The binder in this design run covers a patch of a stress-response A/B barrel domain-containing protein where a helical stretch runs into a strand. The surface mixes nonpolar side chains with lysines and arginines, whose positive tips sit on long hydrocarbon stems.

Target sequence: MARIVHVVLFQFKSETPESERKELSQKMLRLKTSCIHPTLHRPYITSSVGGLDNSIEGSQDGFTHAFVVEFESQQDRDYYVRHDPAHKAFVSEAMPRLARAHIVDFVPGEL

The starting design, a 94-residue minibinder: SEFERLAEIAREDPDALSPAEAKDFMQGLYMEDNLAEIIEELGEDGQRVLLRRLREEVPDPGEFDFLIRMLLSRIPDPEIRERFRRAGEEVAAQ

Predicted starting complex, target first:
Amino acid sequence: MARIVHVVLFQFKSETPESERKELSQKMLRLKTSCIHPTLHRPYITSSVGGLDNSIEGSQDGFTHAFVVEFESQQDRDYYVRHDPAHKAFVSEAMPRLARAHIVDFVPGEL
Amino acid sequence: SEFERLAEIAREDPDALSPAEAKDFMQGLYMEDNLAEIIEELGEDGQRVLLRRLREEVPDPGEFDFLIRMLLSRIPDPEIRERFRRAGEEVAAQ
């Protein structure tokens, strides 16, 4: 099974306070601990990193934060996106504070 | 529950939802394991009416598109997903 890299870009609404942006970003990172495999009953996200944009090219297009999440398989990524209750709760909390999200997924080395 | 109240209104007459209630319903729908069945039960006309009410509450096109994409991400059936995606695009273009 091929590993999946799940790249998430957030643009927080301009009115979302910095403290709330930080809080939600920390909750996003904590999903690595909170998302539990439905049959193995243990965490299935293999890596999660993210942070505030500090790019210098001026090409961030208004995105404020980026996250890179890794899975061992397409099945784990599909469960995360469609069914995982911790992920669902996070997205429901985040939606009112986000203006946009962009997502790009890939298999490392598939070009 | 508030979601169940809104869902019953949406099923019977989505025009009866205020714009704010339509947004609350769509956000609550994200949490439902049977969201695809709920969306399909609205039918094409009901989906468009609901999406127009949502558009009134969410006039920013980026935010409207974001909410629609989040719901689409939870719909595994490609035919249901594509029909809903098209309804969202049509409303966004108005």

At the start, the binder's helix 2 lays Y30 and M31 against the target helix carrying K88, while its helix 5 gathers F66, L67 and M70 around target M95. Each trial makes one or more script-chosen swaps in the baseline, the best design so far. All structures and outcomes here are computed, and none has been checked by experiment.

## Trial 1: M31 and E63

The predicted effect of M31→Y with E63→Y on binding is strongly unfavorable. In the baseline, M31 rests against target K88, A89 and S92, and E63 forms a salt bridge with target K13. The variant cannot be placed reliably on the target, so neither tyrosine can be singled out.

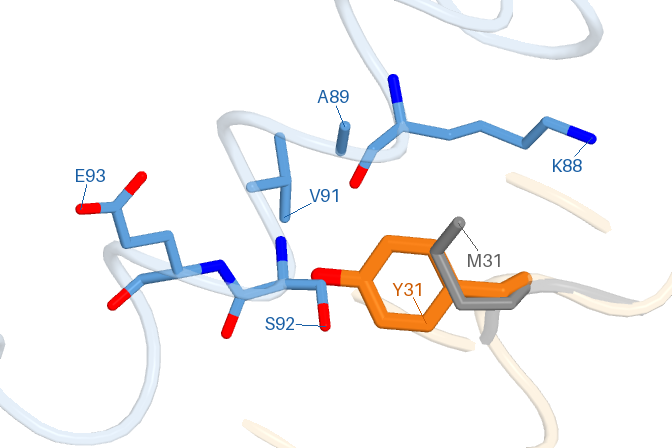
M31→Y overlaid on the baseline pose, with the old side chain in gray, the new one in orange, and target residues including K88, A89 and S92 in blue. These views use one predicted model apiece and draw its polar contacts as dashes; the text goes by what most predictions agree on, which may be fewer bonds.

## Trial 2: F66

The F66→D variant is dropped, as it is predicted to bind far worse. The binder's phenylalanine nestles against target M95, L98, R100 and A101, and without it no convincing complex emerges. A short, charged aspartate is probably a poor substitute for that broad nonpolar ring.

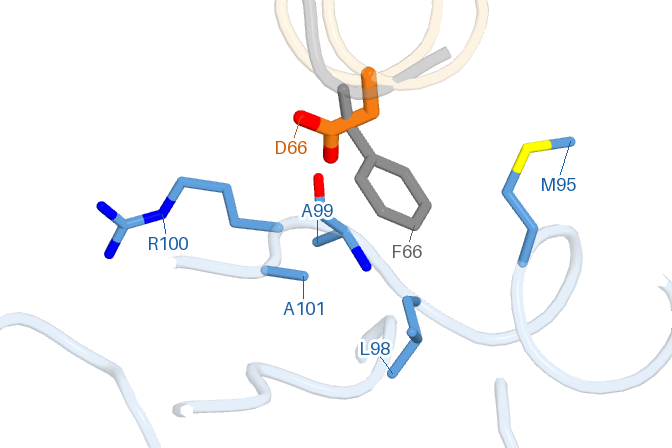
F66→D beside target M95, L98, R100 and A101.

## Trial 3: M31 and R74

The outcome of M31→Y with R74→K is a large loss in modelled binding. Binder R74 lies along target K88 and hydrogen-bonds to the backbone of target R82. Lysine keeps the charge but has less reach, and tyrosine may crowd position 31, though with no dependable pose both explanations are guesses.

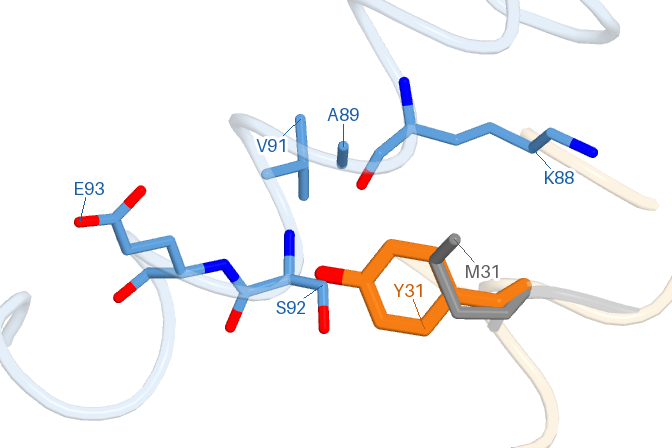
M31→Y overlaid on the baseline pose, near target K88, A89 and S92.

## Trial 4: Q27 and M31

Swap Q27→M and M31→A, and the binder's predicted hold is tighter. Where Q27 only grazes target M95 and P96, methionine settles against both, a plausible nonpolar match. A31 gives up the old side-chain packing and makes a backbone hydrogen bond to target K88.

Elsewhere, binder S73 and I75 gain backbone hydrogen bonds to target R82, while binder L67 and M70 lose some packing. The credit cannot be divided between the swaps, and both enter the baseline.

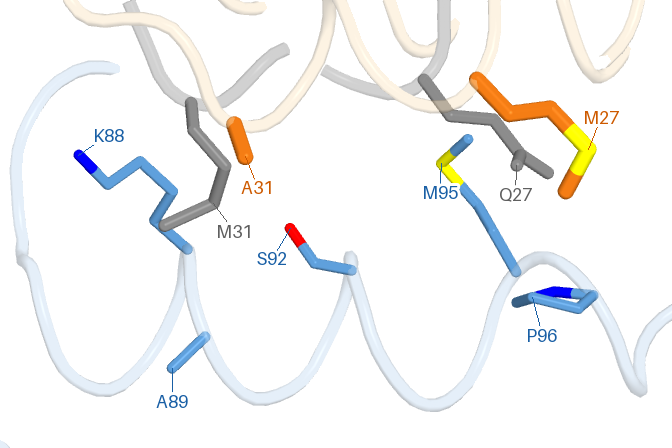
Q27→M and M31→A with target K88, S92, M95 and P96.

## Trial 5: D33 and R69

For D33→A with R69→A, the computed effect on binding is very unfavorable. Binder D33 forms a salt bridge with target K88, and binder R69 hydrogen-bonds to the backbone of target A101. Neither alanine keeps a lasting contact, and several contacts with target R82 also vanish. Either missing polar link could be responsible.

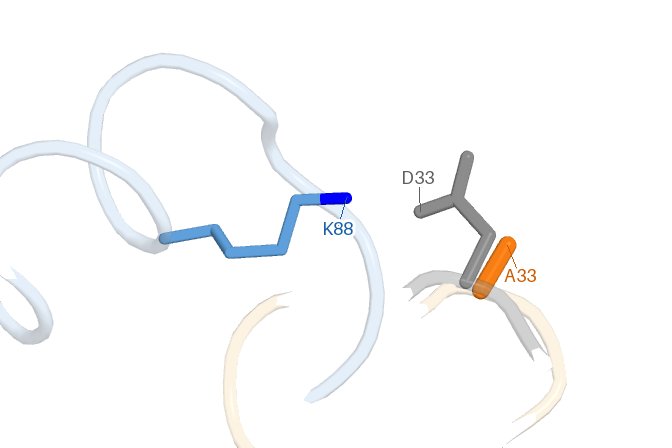
D33→A next to target K88.

## Trial 6: P76

The P76→E variant is a keeper, predicted to bind better. In this binder loop, proline leans on target R82. Glutamate keeps that contact and adds a hydrogen bond to target H83, and its negative charge probably suits the arginine's neighborhood. E76 joins the baseline.

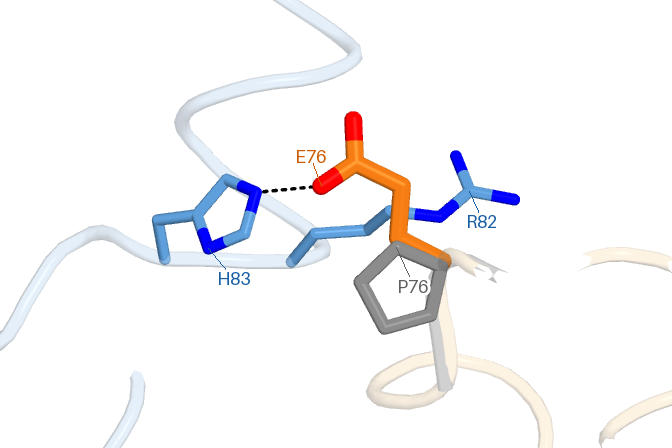
P76→E with target R82 and H83.

## Trial 7: A31 and R74

The result of A31→L with R74→E is a steep loss in predicted binding. Binder E74 replaces a like-charge pairing with a salt bridge to target K88, which looks attractive. But binder D33 loses its own bridge to that lysine, and the arginine's bond to the target R82 backbone goes too. Binder L31 meanwhile trades a backbone hydrogen bond for packing on K88. The new contacts apparently fail to repay the old.

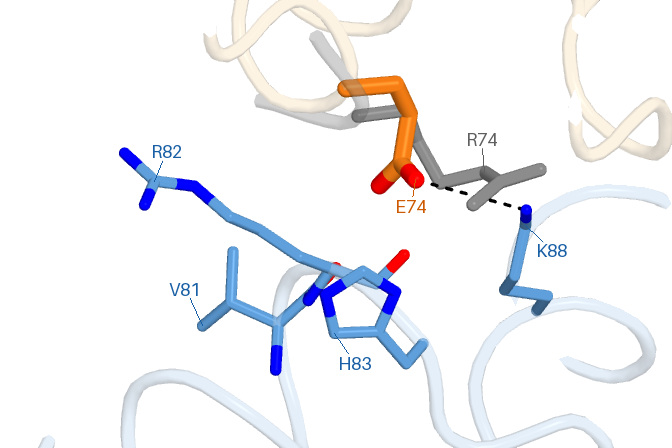
R74→E among target V81, R82, H83 and K88.

## Trial 8: Y30, A31 and F66

With Y30→A, A31→L and F66→W, the modelled hold is much looser. Alanine gives up all of the tyrosine's packing on target K88, V91 and M95. Tryptophan meets the same target residues as phenylalanine, and leucine touches target K88 and S92. The missing tyrosine ring is a natural suspect, although the added bulk may also hurt.

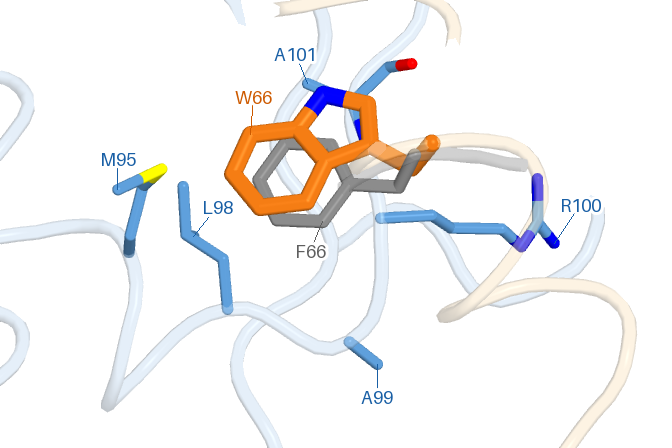
F66→W against target M95, L98, R100 and A101.

## Trial 9: D33 and E63

The expected effect of D33→Q with E63→A on binding is sharply unfavorable. Neutral glutamine merely brushes target K88, where aspartate makes a salt bridge. Binder E63 has only glancing contact with target K13 and A99 in this baseline, so the lost charge at position 33 seems the likelier cause.

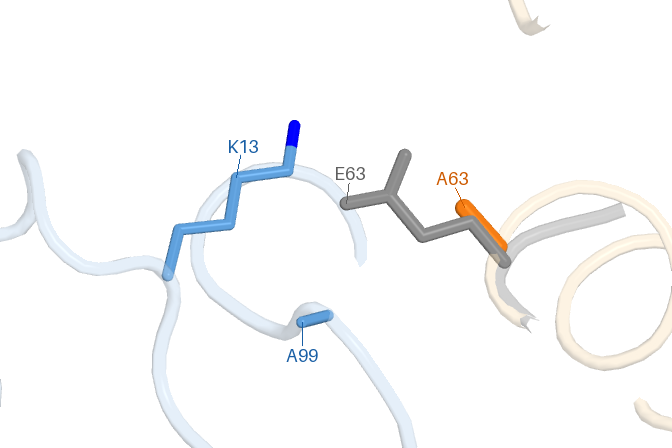
E63→A near target K13 and A99.

## Trial 10: P59, G62 and E63

The variant with P59→G, G62→D and E63→Y is kept, as it is predicted to bind better. Binder Y63 turns a marginal position into a full contact, lying against target K13, L98 and A99 and hydrogen-bonding to the backbone of target M95. Tyrosine can do both jobs because it pairs a flat ring with a hydroxyl.

Binder D62 rests on target R100, which glycine hardly reaches, while position 59 has no consistent contact before or after. All three swaps carry forward.

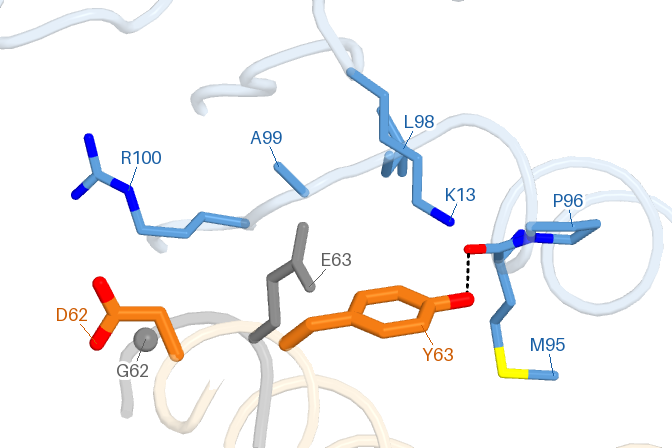
E63→Y and G62→D with target K13, M95, L98, A99 and R100.

## Trial 11: Y63

The outcome of Y63→G is a loss in computed binding. Glycine just skims target A99, leaving the ring's packing and hydrogen bond unreplaced, and binder L67 slips off target M95. This lone swap supports a role for the tyrosine, though glycine may also loosen helix 5.

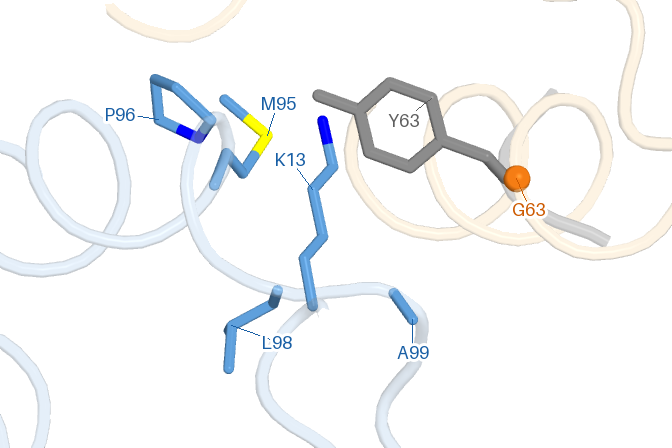
Y63→G beside target K13, M95, L98 and A99.

## Trial 12: Y30, A31 and L67

Make the swaps Y30→F, A31→E and L67→W, and the predicted grip is far looser. Phenylalanine stays on target V91 and M95 but leaves K88. Glutamate also leaves that lysine, hydrogen-bonding to target S92, while tryptophan takes over leucine's contact with target M95. Thinner coverage of K88 may explain the loss, but no swap is isolated.

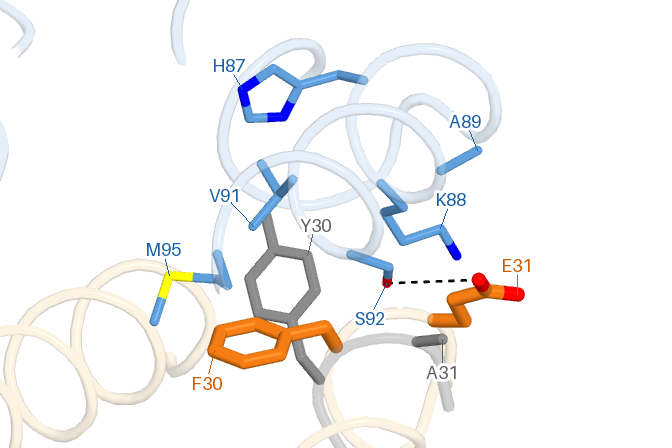
Y30→F and A31→E with target K88, V91, S92 and M95.

## Trial 13: R81

The predicted effect of R81→E on binding is essentially null. Binder R81, in helix 6, sits near the similarly charged target R82. Glutamate removes that pairing but finds no stable partner, suggesting that the repulsion costs little. The baseline keeps its arginine.

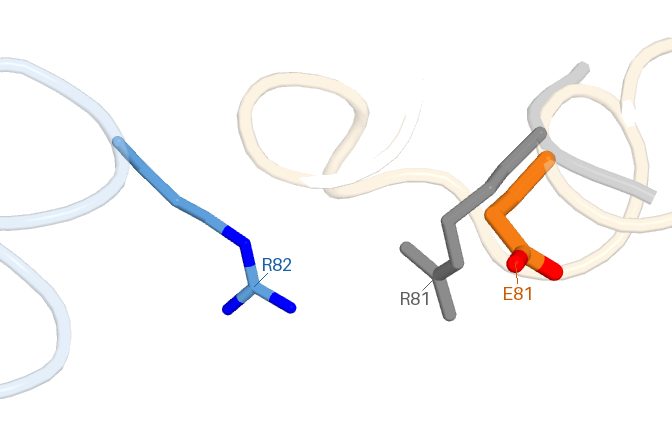
R81→E near target R82.

## Trial 14: A31 and I68

The variant with A31→Y and I68→E is dropped for weaker predicted binding. Tyrosine keeps the backbone hydrogen bond to target K88 but shifts its packing to target A89, and position 68 makes no regular contact either way. Binder S73 and I75 lose their bonds to target R82, perhaps because the larger residue nudges the binder aside.

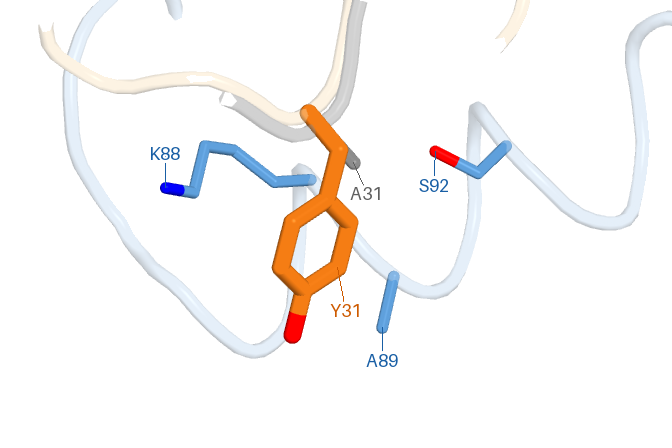
A31→Y beside target K88, A89 and S92.

## Trial 15: M27 and D33

M27→R with D33→K brings a large loss in modelled binding, with no trustworthy placement on the target. One positive charge replaces the methionine against target M95 and P96, and another replaces the acidic partner of target K88. Both look like chemical mismatches.

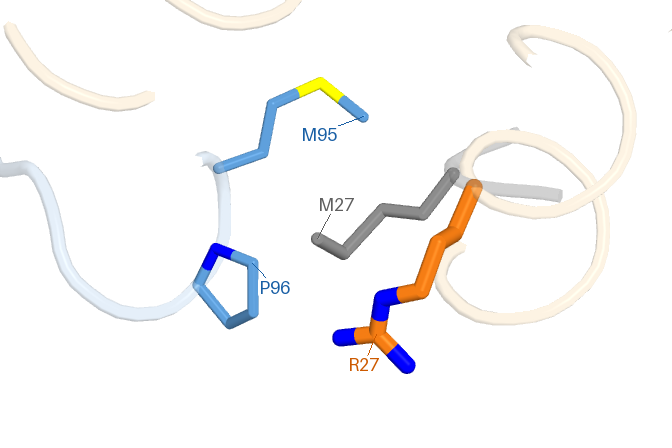
M27→R overlaid on the baseline pose, near target M95 and P96.

## Trial 16: Y30, D33 and F66

After Y30→Q, D33→S and F66→Q, the expected hold is much looser. The swaps remove two rings that flank target M95, along with the salt bridge to target K88. The variant's position is uncertain, but these neutral polar side chains probably replace neither kind of contact.

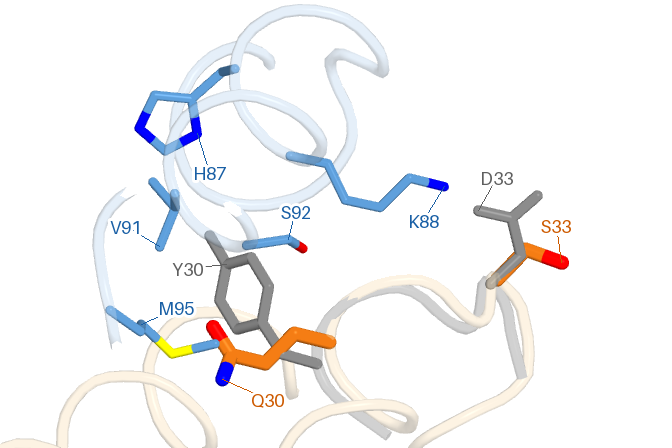
Y30→Q and D33→S overlaid on the baseline pose, near target K88, V91 and M95.

## Trial 17: F66 and R74

The computed effect of F66→M with R74→D on binding is heavily unfavorable, and no clear binding mode emerges. Methionine is nonpolar but lacks the flat face that phenylalanine offers the target strand. Aspartate cannot donate arginine's hydrogen bond to the target R82 backbone. Either change could matter.

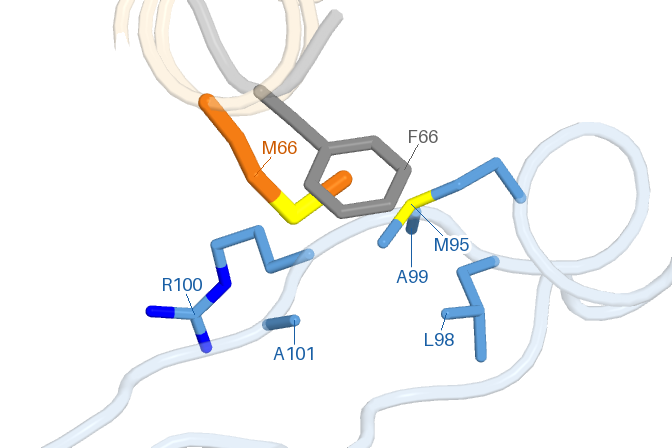
F66→M with target M95, L98, R100 and A101.

## Trial 18: D33 and S73

The variant with D33→S and S73→E is dropped, as it is predicted to bind far worse. In the baseline, D33 pairs with target K88, and S73 makes a backbone hydrogen bond to target R82. There is no reliable pose to inspect, but losing the salt bridge would fit the other trials that replace D33.

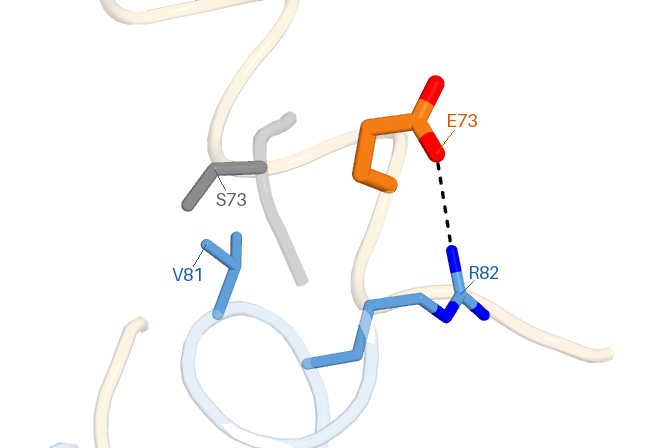
S73→E beside target V81 and R82.

## The final design

The best design is the one from trial 10, carrying Q27→M, M31→A, P59→G, G62→D, E63→Y and P76→E. It is predicted to bind far better than the start, and its interface is modelled with confidence.

Final sequence: SEFERLAEIAREDPDALSPAEAKDFMMGLYAEDNLAEIIEELGEDGQRVLLRRLREEVGDPDYFDFLIRMLLSRIEDPEIRERFRRAGEEVAAQ

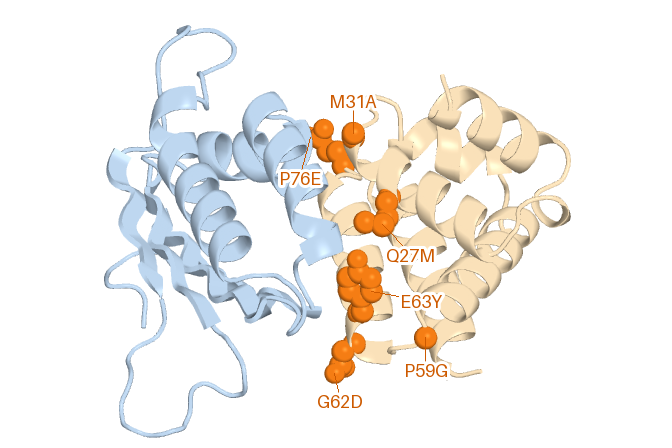
The final complex, with the target in pale blue, the binder in pale orange and side chains that differ from the start as orange spheres.

## What this target wants

The predictions favor nonpolar cover for target M95 and its neighbors: methionine at binder position 27 and aromatic rings at 30, 63 and 66, supported by L67 and M70. The evidence is most direct for F66 and Y63, each tested alone.

Around target K88, they favor aspartate at binder position 33 and a small alanine at 31, though both were only varied alongside other swaps. Near target R82, they favor backbone hydrogen bonds from binder S73 and I75, arginine at 74 and glutamate at 76. That glutamate helps as a single swap, although its bond to target H83 does not persist in the final model.

The predictions argue against stripping the rings, removing the negative charge at 33 or adding bulk at 31. They also caution against reversing a charge just because a like charge is nearby: that gains nothing at binder position 81, and both variants with an acid at 74 are predicted to bind far worse.